The target is the sporulation protein Spo0E from Bacillaceae.

Target sequence: METLDRQISFHIEQDKDHLLAEIESSRQKMNLLARNQPLSSSEIVEISTYLDFLLNVYDQCRNKKAAAL

Starting antibody Fv, with heavy and light chains each numbered sequentially: VH: QVQLVQSGAEVKKPGASVKVSCKASGYLFNADLINWVRQAPGQGLEWMGEILIFLNSTYYDEKFQGRVTMTRDTSISTAYMELSRLRSDDTAVYYCARENAASKTRMEYWGQGTTVTVSS VL: DIQMTQSPSFLSASVGDRVTITCRASQSISNYLAWYQQKPEKAPKRLIYKASTLQSGVPSRFSGSGSGTEFTLTISSLQPEDFATYYCQQNYSLTATFGQGTKLEIK

In silico complex, binder last:
């Protein structure tokens, strides 16, 4: 599992609500693509990779929030 | 195939602004971290700033703060860098470079460069 | 800002030589250092990131080492296509900074 770059972490901390909206948008896009394409298609692999990235970022933001308490 | 294509060469007068575009293809643009780097004739590389696309979140080198604006349009997978109040020492080749934060390979791709000439 | 100083600024070497270029940071940057190669009239290409991780597709004759303030790029057996200018870059701070470059000429 890859650790976030320092630059990416800085940017994420600026707008966590936008991160949540992007996660939901990406989940909906993946569901739509899955109705019309095999799960092995490059588009589905790319959006699932993106969604995994967003979820990792969200988990790391949650951990930093807990540490700040 | 991942590509970055930049807008064509520009000739500007001092005091004007320039807006360079950088169009990405073959890939999920929203996960890109786009860097802008310039190189004056015969000189080294100079980092200008970066934008994380899906957040529209920017950070600029202090020497460009107040003169540079980095934006994007996700509907056409294009990033922009605008530099205002141009001076002759802004004459340079301007590059965009991308690394996709969702990619496992961490490959970095560069545009072909855009020559901006500032002369009276 | 973190200043990056490369040495030498200019280097002339023969095919087959082992070449070492150094980069010094004005403060500790841990391992947040990359090496770039730039050929004339071309965009730069990242060779190494995180001080020692070779970018996919880069020949194994390139290697990086160092941590903290001092870093090296080594070419174990110089090839004619290695004529280029080499830059280090730190990305420890939010303002990424390049070194001034090392121009490598092949005899």
């Amino acid at each position: 599992m890859e650790t976030l770059d320092r630059q990416i972490s800085f940017h994420i901390e600026q707008d966590k609500d936008h991160l949540l909206a992007e996660i939901e948008s990406s989940r909906q896009k993946m569901n739509l693509l899955a109705r019309n394409q095999p799960l092995s298609s490059s588009e589905i692999v790319e959006i699932s990779t993106y969604l995994d990235f967003l979820l990792n970022v969200y988990d790391q933001c949650r951990n930093k929030k807990a540490a700040a308490l | 195939q991942v590509q970055l294509v930049q807008s064509g060469a520009e000739v500007k007068k001092p005091g004007a602004s320039v807006k360079v575009s950088c169009k990405a293809s073959g890939y999920l643009f929203n996960a890109d971290l786009i860097n802008w780097v310039r190189q004056a004739p015969g000189q080294g590389l100079e980092w200008m700033g970066e934008i994380l696309i899906f957040l529209n979140s920017t950070y600029y080198d202090e020497k460009f703060q107040g003169r540079v604006t980095m934006t994007r349009d996700t509907s056409i997978s294009t990033a922009y860098m605008e530099l205002s109040r141009l001076r002759s020492d802004d004459t340079a080749v301007y590059y965009c470079a991308r690394e996709n934060a969702a990619s496992k390979t961490r490959m970095e791709y560069w545009g072909q460069g855009t020559t901006v000439t500032v002369s009276s | 800002d973190i200043q990056m100083t490369q040495s030498p600024s200019f280097l002339s070497a023969s095919v087959g030589d082992r070449v070492t270029i150094t980069c010094r940071a004005s403060q500790s940057i841990s391992n947040y250092l990359a090496w770039y190669q730039q050929k004339p009239e071309k965009a730069p290409k990242r060779l190494i990131y995180k001080a020692s991780t070779l970018q996919s597709g880069v020949p194994s004759r390139f290697s990086g080492s160092g941590s903290g303030t001092e870093f090296t790029l080594t070419i174990s057996s110089l090839q004619p296509e290695d004529f280029a200018t080499y830059y280090c870059q730190q990305n420890y701070s939010l303002t990424a900074t390049f070194g001034q470059g090392t121009k490598l000429e092949i005899k």

All structures and binding effects described here are computed predictions, not experimental measurements.

## Heavy Leu55→His

Heavy Leu55, in CDR-H2, lies against target His11, Ile12 and His18. With histidine in its place, the mutant ranks far worse than its parent, the starting design, and cannot be placed reliably on the target. This patch probably prefers a nonpolar side chain to a polar ring.

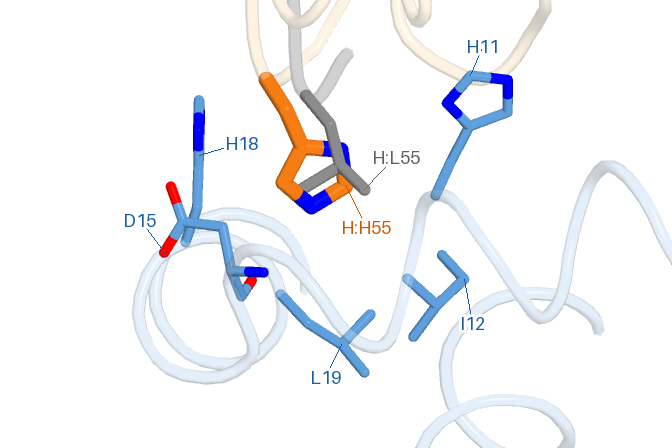
Heavy Leu55→His on the parent's pose, with the old side chain gray, the new one orange, and target residues including His11, Ile12 and His18 blue. The close-ups each come from a single predicted structure, whose polar contacts are dashed; the discussion ignores those that don't recur across predictions.

## Heavy Leu28→Arg

Arginine replaces heavy Leu28, a CDR-H1 residue touching target Glu46 and Tyr50. Predicted affinity is lower, and the binding geometry is uncertain. Leucine's packing may be worth more than a positive charge near the glutamate.

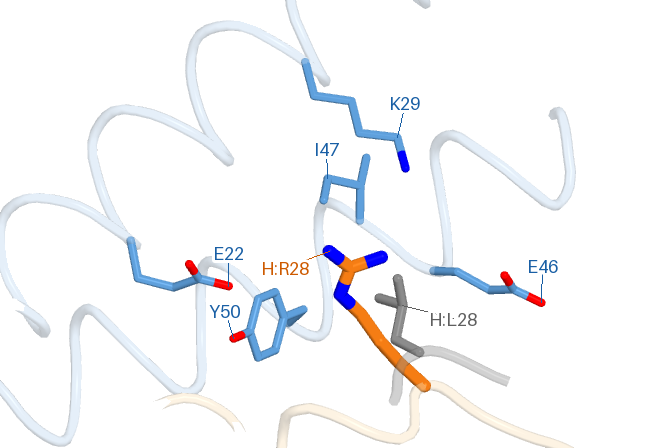
Heavy Leu28→Arg near target Glu46, Ile47 and Tyr50.

## Heavy Ser57→Ala and Ala101→Lys, light Tyr92→Lys

In the parent, heavy Ser57 hydrogen-bonds to target His11, heavy Ala101 meets target Phe53, and light Tyr92 holds target Arg6 through packing and a backbone hydrogen bond. The triple mutant is far inferior by the score and has no dependable pose. A lost hydroxyl, a charge beside phenylalanine or a missing ring could each be responsible.

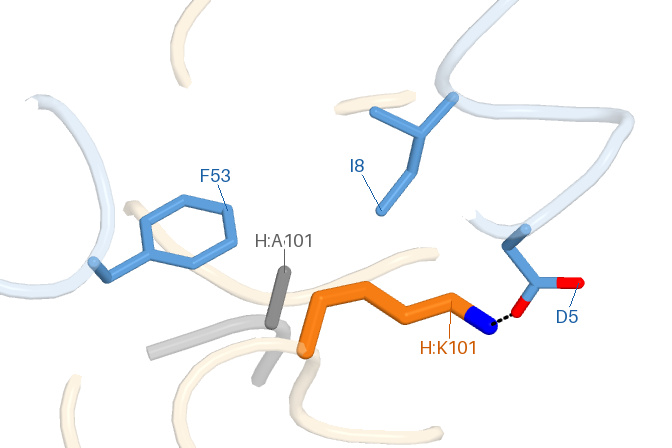
Heavy Ala101→Lys with target Asp5, Ile8 and Phe53.

## Heavy Asn30→Phe

Heavy Asn30 of CDR-H1 rests against target Tyr50. The phenylalanine mutant ranks worse, and its contacts are unresolved. Aromatic rings can stack, but this site may lack the room or the angle.

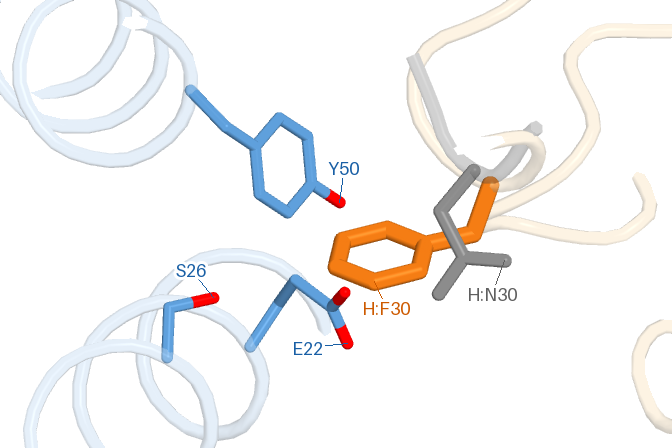
Heavy Asn30→Phe on the parent's pose, near target Glu22, Ser26 and Tyr50.

## Heavy Asn30→Tyr, Leu55→Lys and Ala102→Val

These substitutions alter the residues touching, respectively, target Tyr50, the patch around target Ile12, and target Phe53. Predicted affinity is much lower, with no convincing complex. This agrees with the single mutants at heavy positions 30 and 55, though it isolates no cause.

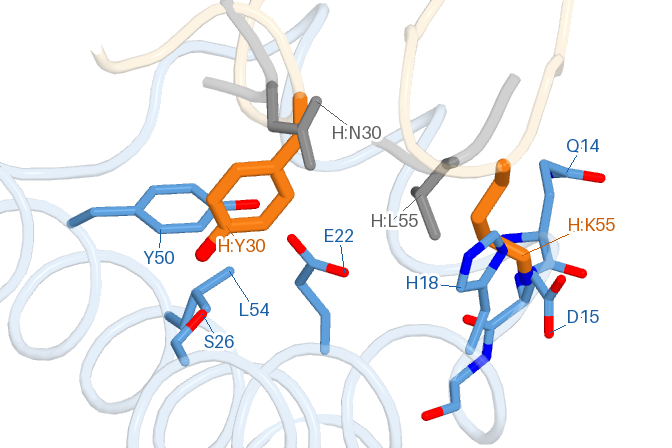
Heavy Leu55→Lys and Asn30→Tyr on the parent's pose, with target Asp15, His18 and Tyr50.

## Heavy Leu33→Arg

Heavy Leu33, in CDR-H1, contacts target Gln7. Arginine here ranks far worse and leaves the pose in doubt. A long, charged side chain may be hard to accommodate in the leucine's space.

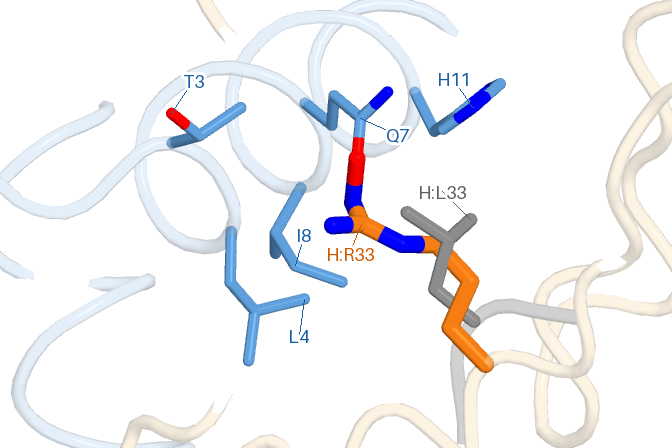
Heavy Leu33→Arg among target Leu4, Gln7 and Ile8.

## Heavy Leu33→Gly

Glycine instead removes the side chain that meets target Gln7. This mutant is also far inferior by the score, again without a reliable pose. Together, the two results suggest a need for moderate nonpolar bulk, although glycine may also loosen the loop.

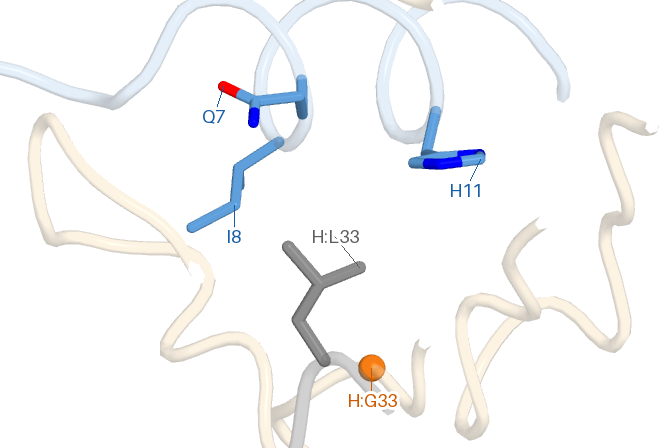
Heavy Leu33→Gly on the parent's pose, with target Gln7, Ile8 and His11.

## Heavy Ser57→Gln

Heavy Ser57 of CDR-H2 both touches and hydrogen-bonds to target His11. Glutamine gives much lower predicted affinity, and no new contacts can be assigned. A short polar group probably fits best, which would also be consistent with the earlier mutant containing alanine here.

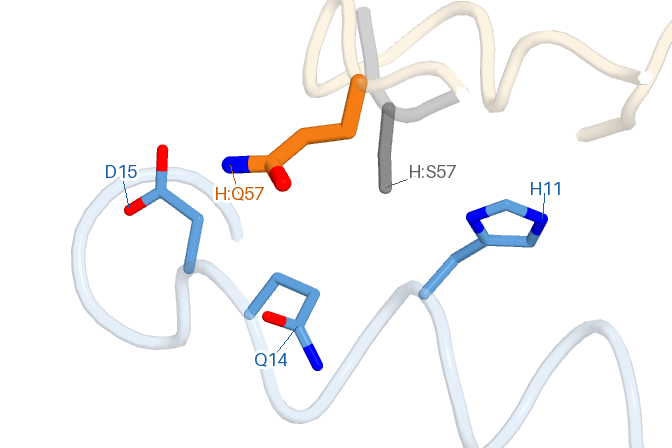
Heavy Ser57→Gln on the parent's pose, beside target His11, Gln14 and Asp15.

## Heavy Phe54→Gln

Heavy Phe54 of CDR-H2 nestles among target Ile12, Leu19, Glu22, Phe53 and Leu54, with a backbone hydrogen bond to target His18. The glutamine mutant ranks far worse and finds no clear binding position. An amide is presumably a poor replacement for a ring in this largely hydrophobic pocket.

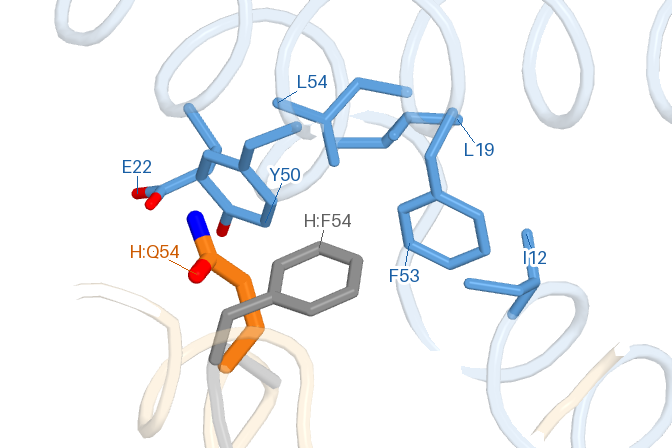
Heavy Phe54→Gln on the parent's pose, among target Ile12, Leu19, Phe53 and Leu54.

## Light Asn31→Asp, Asn91→Tyr and Leu94→Pro

Light Asn31 of CDR-L1 has no lasting target contact. In CDR-L3, light Asn91 grazes target Arg6 and Gln7, and light Leu94 leans on target Phe10. The mutant is superior to the starting design by the score and becomes the parent.

Light Tyr91 packs against target Thr3 and Arg6, with a backbone hydrogen bond to the latter. Light Pro94 keeps the contact with target Phe10, while light Asp31 stays unengaged. Heavy Tyr59 gains a hydrogen bond to the target Phe10 backbone and touches target His11, but heavy Ala102 leaves target Phe53. Fuller packing and a stiffer loop may both help, though no substitution can be credited alone.

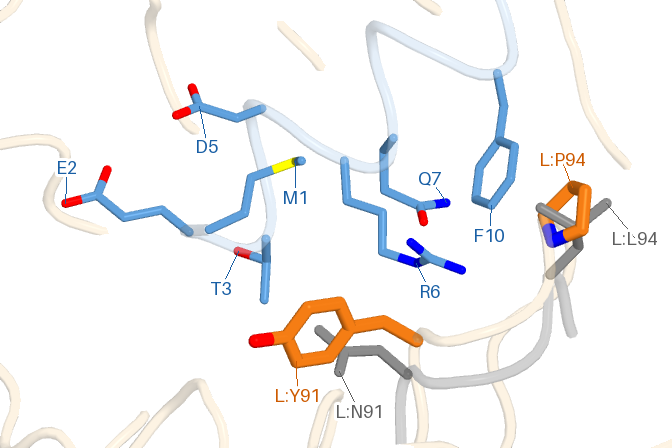
Light Asn91→Tyr and Leu94→Pro with target Thr3, Arg6, Gln7 and Phe10.

## Heavy Ala31→Phe

Heavy Ala31 of CDR-H1 sits against target Tyr50. With phenylalanine, predicted affinity is much lower and the pose is unreliable. Space that suits a methyl group is probably too tight for a ring.

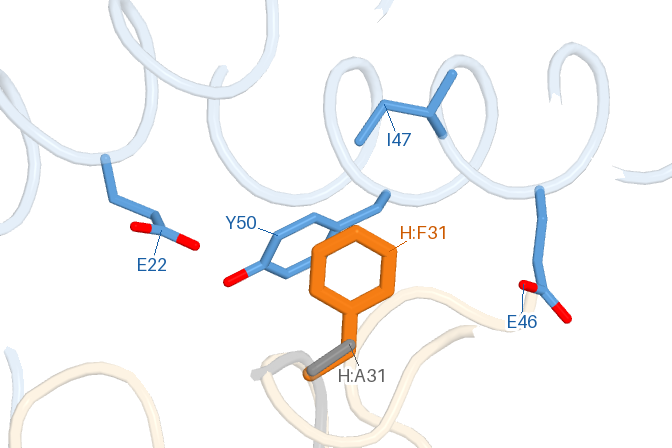
Heavy Ala31→Phe on the parent's pose, near target Glu46, Ile47 and Tyr50.

## Heavy Ser103→Ile

Heavy Ser103, in CDR-H3, makes no persistent contact with the target. The isoleucine mutant ranks about the same and is not kept. It makes no persistent contact either, which likely explains the indifference.

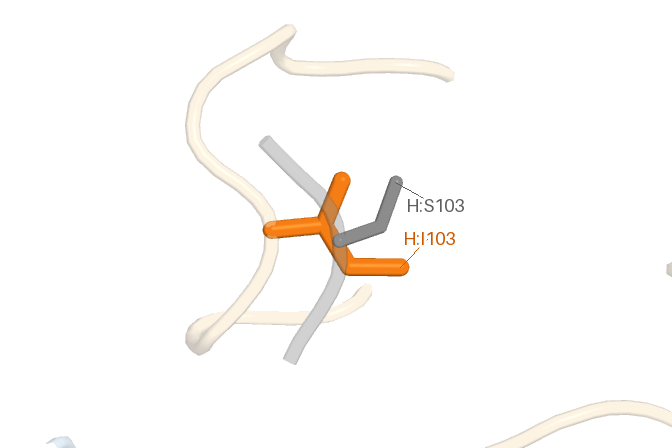
Heavy Ser103→Ile, with the parent laid onto the mutant's pose and no target residue near enough to draw.

## Heavy Gly26→Arg

Heavy Gly26 of CDR-H1 only brushes target Glu46. The arginine mutant ranks better and is carried forward. Arginine also scarcely reaches that glutamate, and heavy Leu28 loses its contact with it, so the contacts do not explain the gain. Longer-range charge attraction is one possibility.

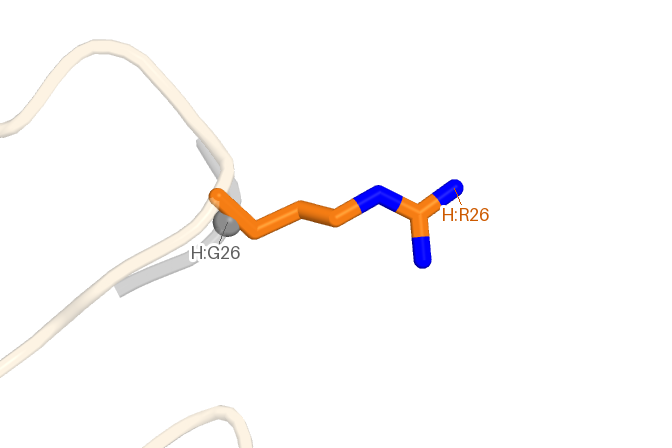
Heavy Gly26→Arg, with no target residue close enough to show.

## Heavy Phe54→Thr, Lys104→Arg and Arg106→Leu

In this parent, heavy Phe54 contacts target Leu19, Glu22 and Leu54, and heavy Lys104 skims target Val45 and Thr49. Heavy Arg106 touches target Leu4 and forms a salt bridge with target Asp5. The mutant is far inferior by the score, with no trustworthy pose. Loss of the ring or the salt bridge is a plausible cause, but the effects cannot be separated.

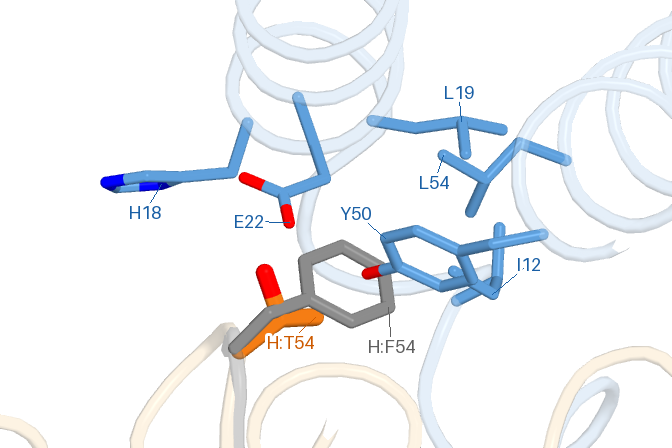
Heavy Phe54→Thr on the parent's pose, with target Leu19, Glu22 and Leu54.

## Heavy Arg26→Gly, light Tyr32→Asp and Tyr92→Trp

Heavy Arg26 lightly touches target Glu46, while both light-chain tyrosines lie against target Arg6. The mutant ranks far worse.

Light Asp32 forms a salt bridge with target Arg6, and light Trp92 preserves its predecessor's contacts. However, heavy Gly26 is disengaged, and heavy Tyr27, Leu33 and Glu50 lose packing against target Glu46, Leu4 and Gln7, respectively. Heavy Glu99 also nears the like-charged target Asp5. These scattered costs apparently outweigh the new salt bridge.

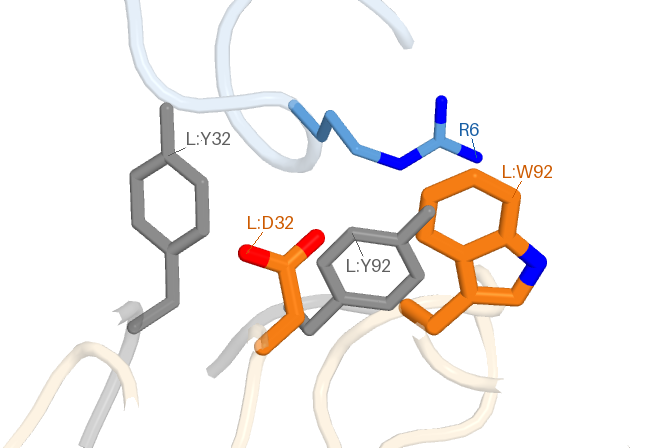
Light Tyr92→Trp and Tyr32→Asp with target Arg6.

## Heavy Ala101→Leu

Heavy Ala101 of CDR-H3 touches target Tyr50 and Phe53. Predicted affinity is higher with leucine, and this mutant becomes the parent.

The leucine contacts target Ile8 and Phe53, probably filling the hydrophobic space better. Elsewhere, target Glu46 gains a salt bridge with heavy Arg26, plus packing and a backbone hydrogen bond with heavy Leu28. Heavy Leu33 releases target Leu4, and heavy Glu50 releases target Gln7. Some of the benefit may therefore come from a resettling of the interface.

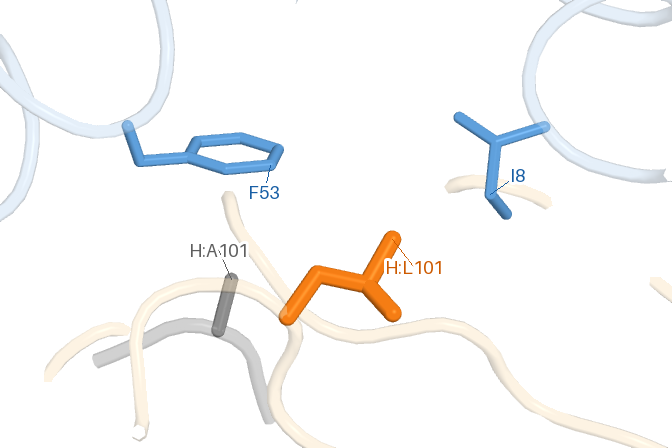
Heavy Ala101→Leu beside target Ile8 and Phe53, with the parent laid onto the mutant's pose.

## Heavy Arg26→Gly and Leu101→Ala, light Tyr91→Asn

Heavy Arg26 now pairs with target Glu46, heavy Leu101 meets target Ile8 and Phe53, and light Tyr91 lies against target Asp5 and Gln7. Restoring the starting residues makes the mutant far inferior by the score.

Heavy Gly26 loses the salt bridge, heavy Ala101 touches target Leu4, Ile8 and Phe53, and light Asn91 meets target Thr3. Hydrogen bonds disappear at heavy Leu28 and Tyr59 and appear at heavy Glu50 and Leu55. The larger side chains seem to matter as a group, though their individual shares are unknown.

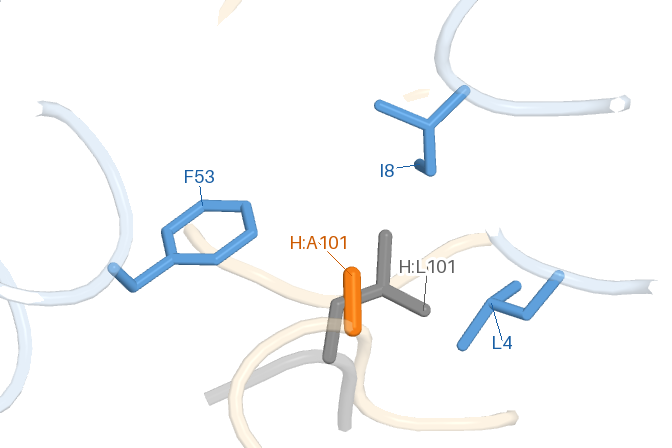
Heavy Leu101→Ala with target Leu4, Ile8 and Phe53.

## Heavy Lys104→Pro

Heavy Lys104 of CDR-H3 makes only glancing contact with target Glu2. The proline mutant ranks worse. Proline has no stable target contact, and heavy Leu33 loses target Ile8, although heavy Glu50 gains a hydrogen bond to target Gln7. The restricted backbone may bend the loop unfavorably.

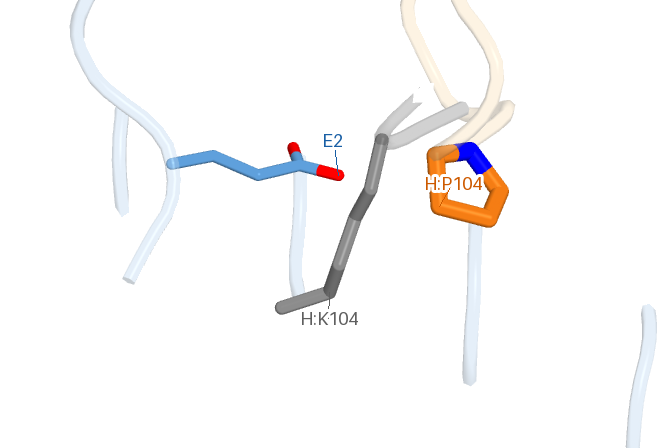
Heavy Lys104→Pro near target Glu2.

## The resulting design

The best design overall is: VH: QVQLVQSGAEVKKPGASVKVSCKASRYLFNADLINWVRQAPGQGLEWMGEILIFLNSTYYDEKFQGRVTMTRDTSISTAYMELSRLRSDDTAVYYCARENLASKTRMEYWGQGTTVTVSS VL: DIQMTQSPSFLSASVGDRVTITCRASQSISDYLAWYQQKPEKAPKRLIYKASTLQSGVPSRFSGSGSGTEFTLTISSLQPEDFATYYCQQYYSPTATFGQGTKLEIK

It carries heavy Gly26→Arg and Ala101→Leu with light Asn31→Asp, Asn91→Tyr and Leu94→Pro. It ranks far better than the starting design, and its interface is predicted with moderate confidence.

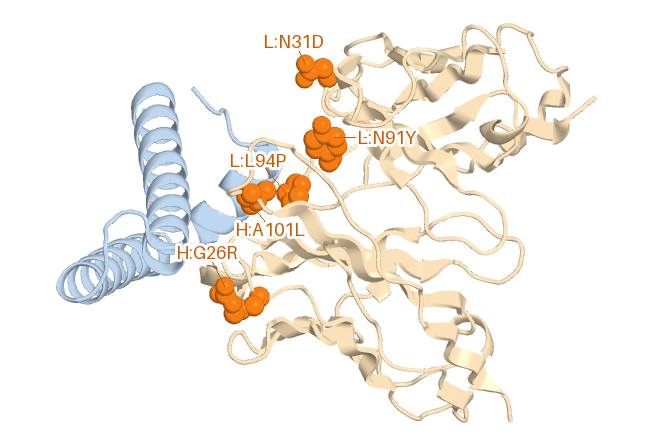
The final complex, with the target pale blue, the binder pale orange and the substituted side chains as orange spheres.

The predictions favor a hydrophobic core to the interface: an aromatic ring at heavy 54 against target Leu19, Phe53 and Leu54, and leucines at heavy 33, 55 and 101 covering target Ile8, Ile12 and Phe53. Around it they favor serine at heavy 57 for target His11, leucine at heavy 28 for target Tyr50, and arginine at heavy 26 near target Glu46. Support for heavy Arg106 at target Asp5, light Tyr32, Tyr91 and Tyr92 along target Asp5 to Gln7, and light Pro94 at target Phe10 comes only from combined substitutions.

They disfavor polar or charged replacements at the hydrophobic positions, glycine at heavy 33, bulky rings at heavy 30 and 31, a longer side chain at heavy 57, and proline at heavy 104.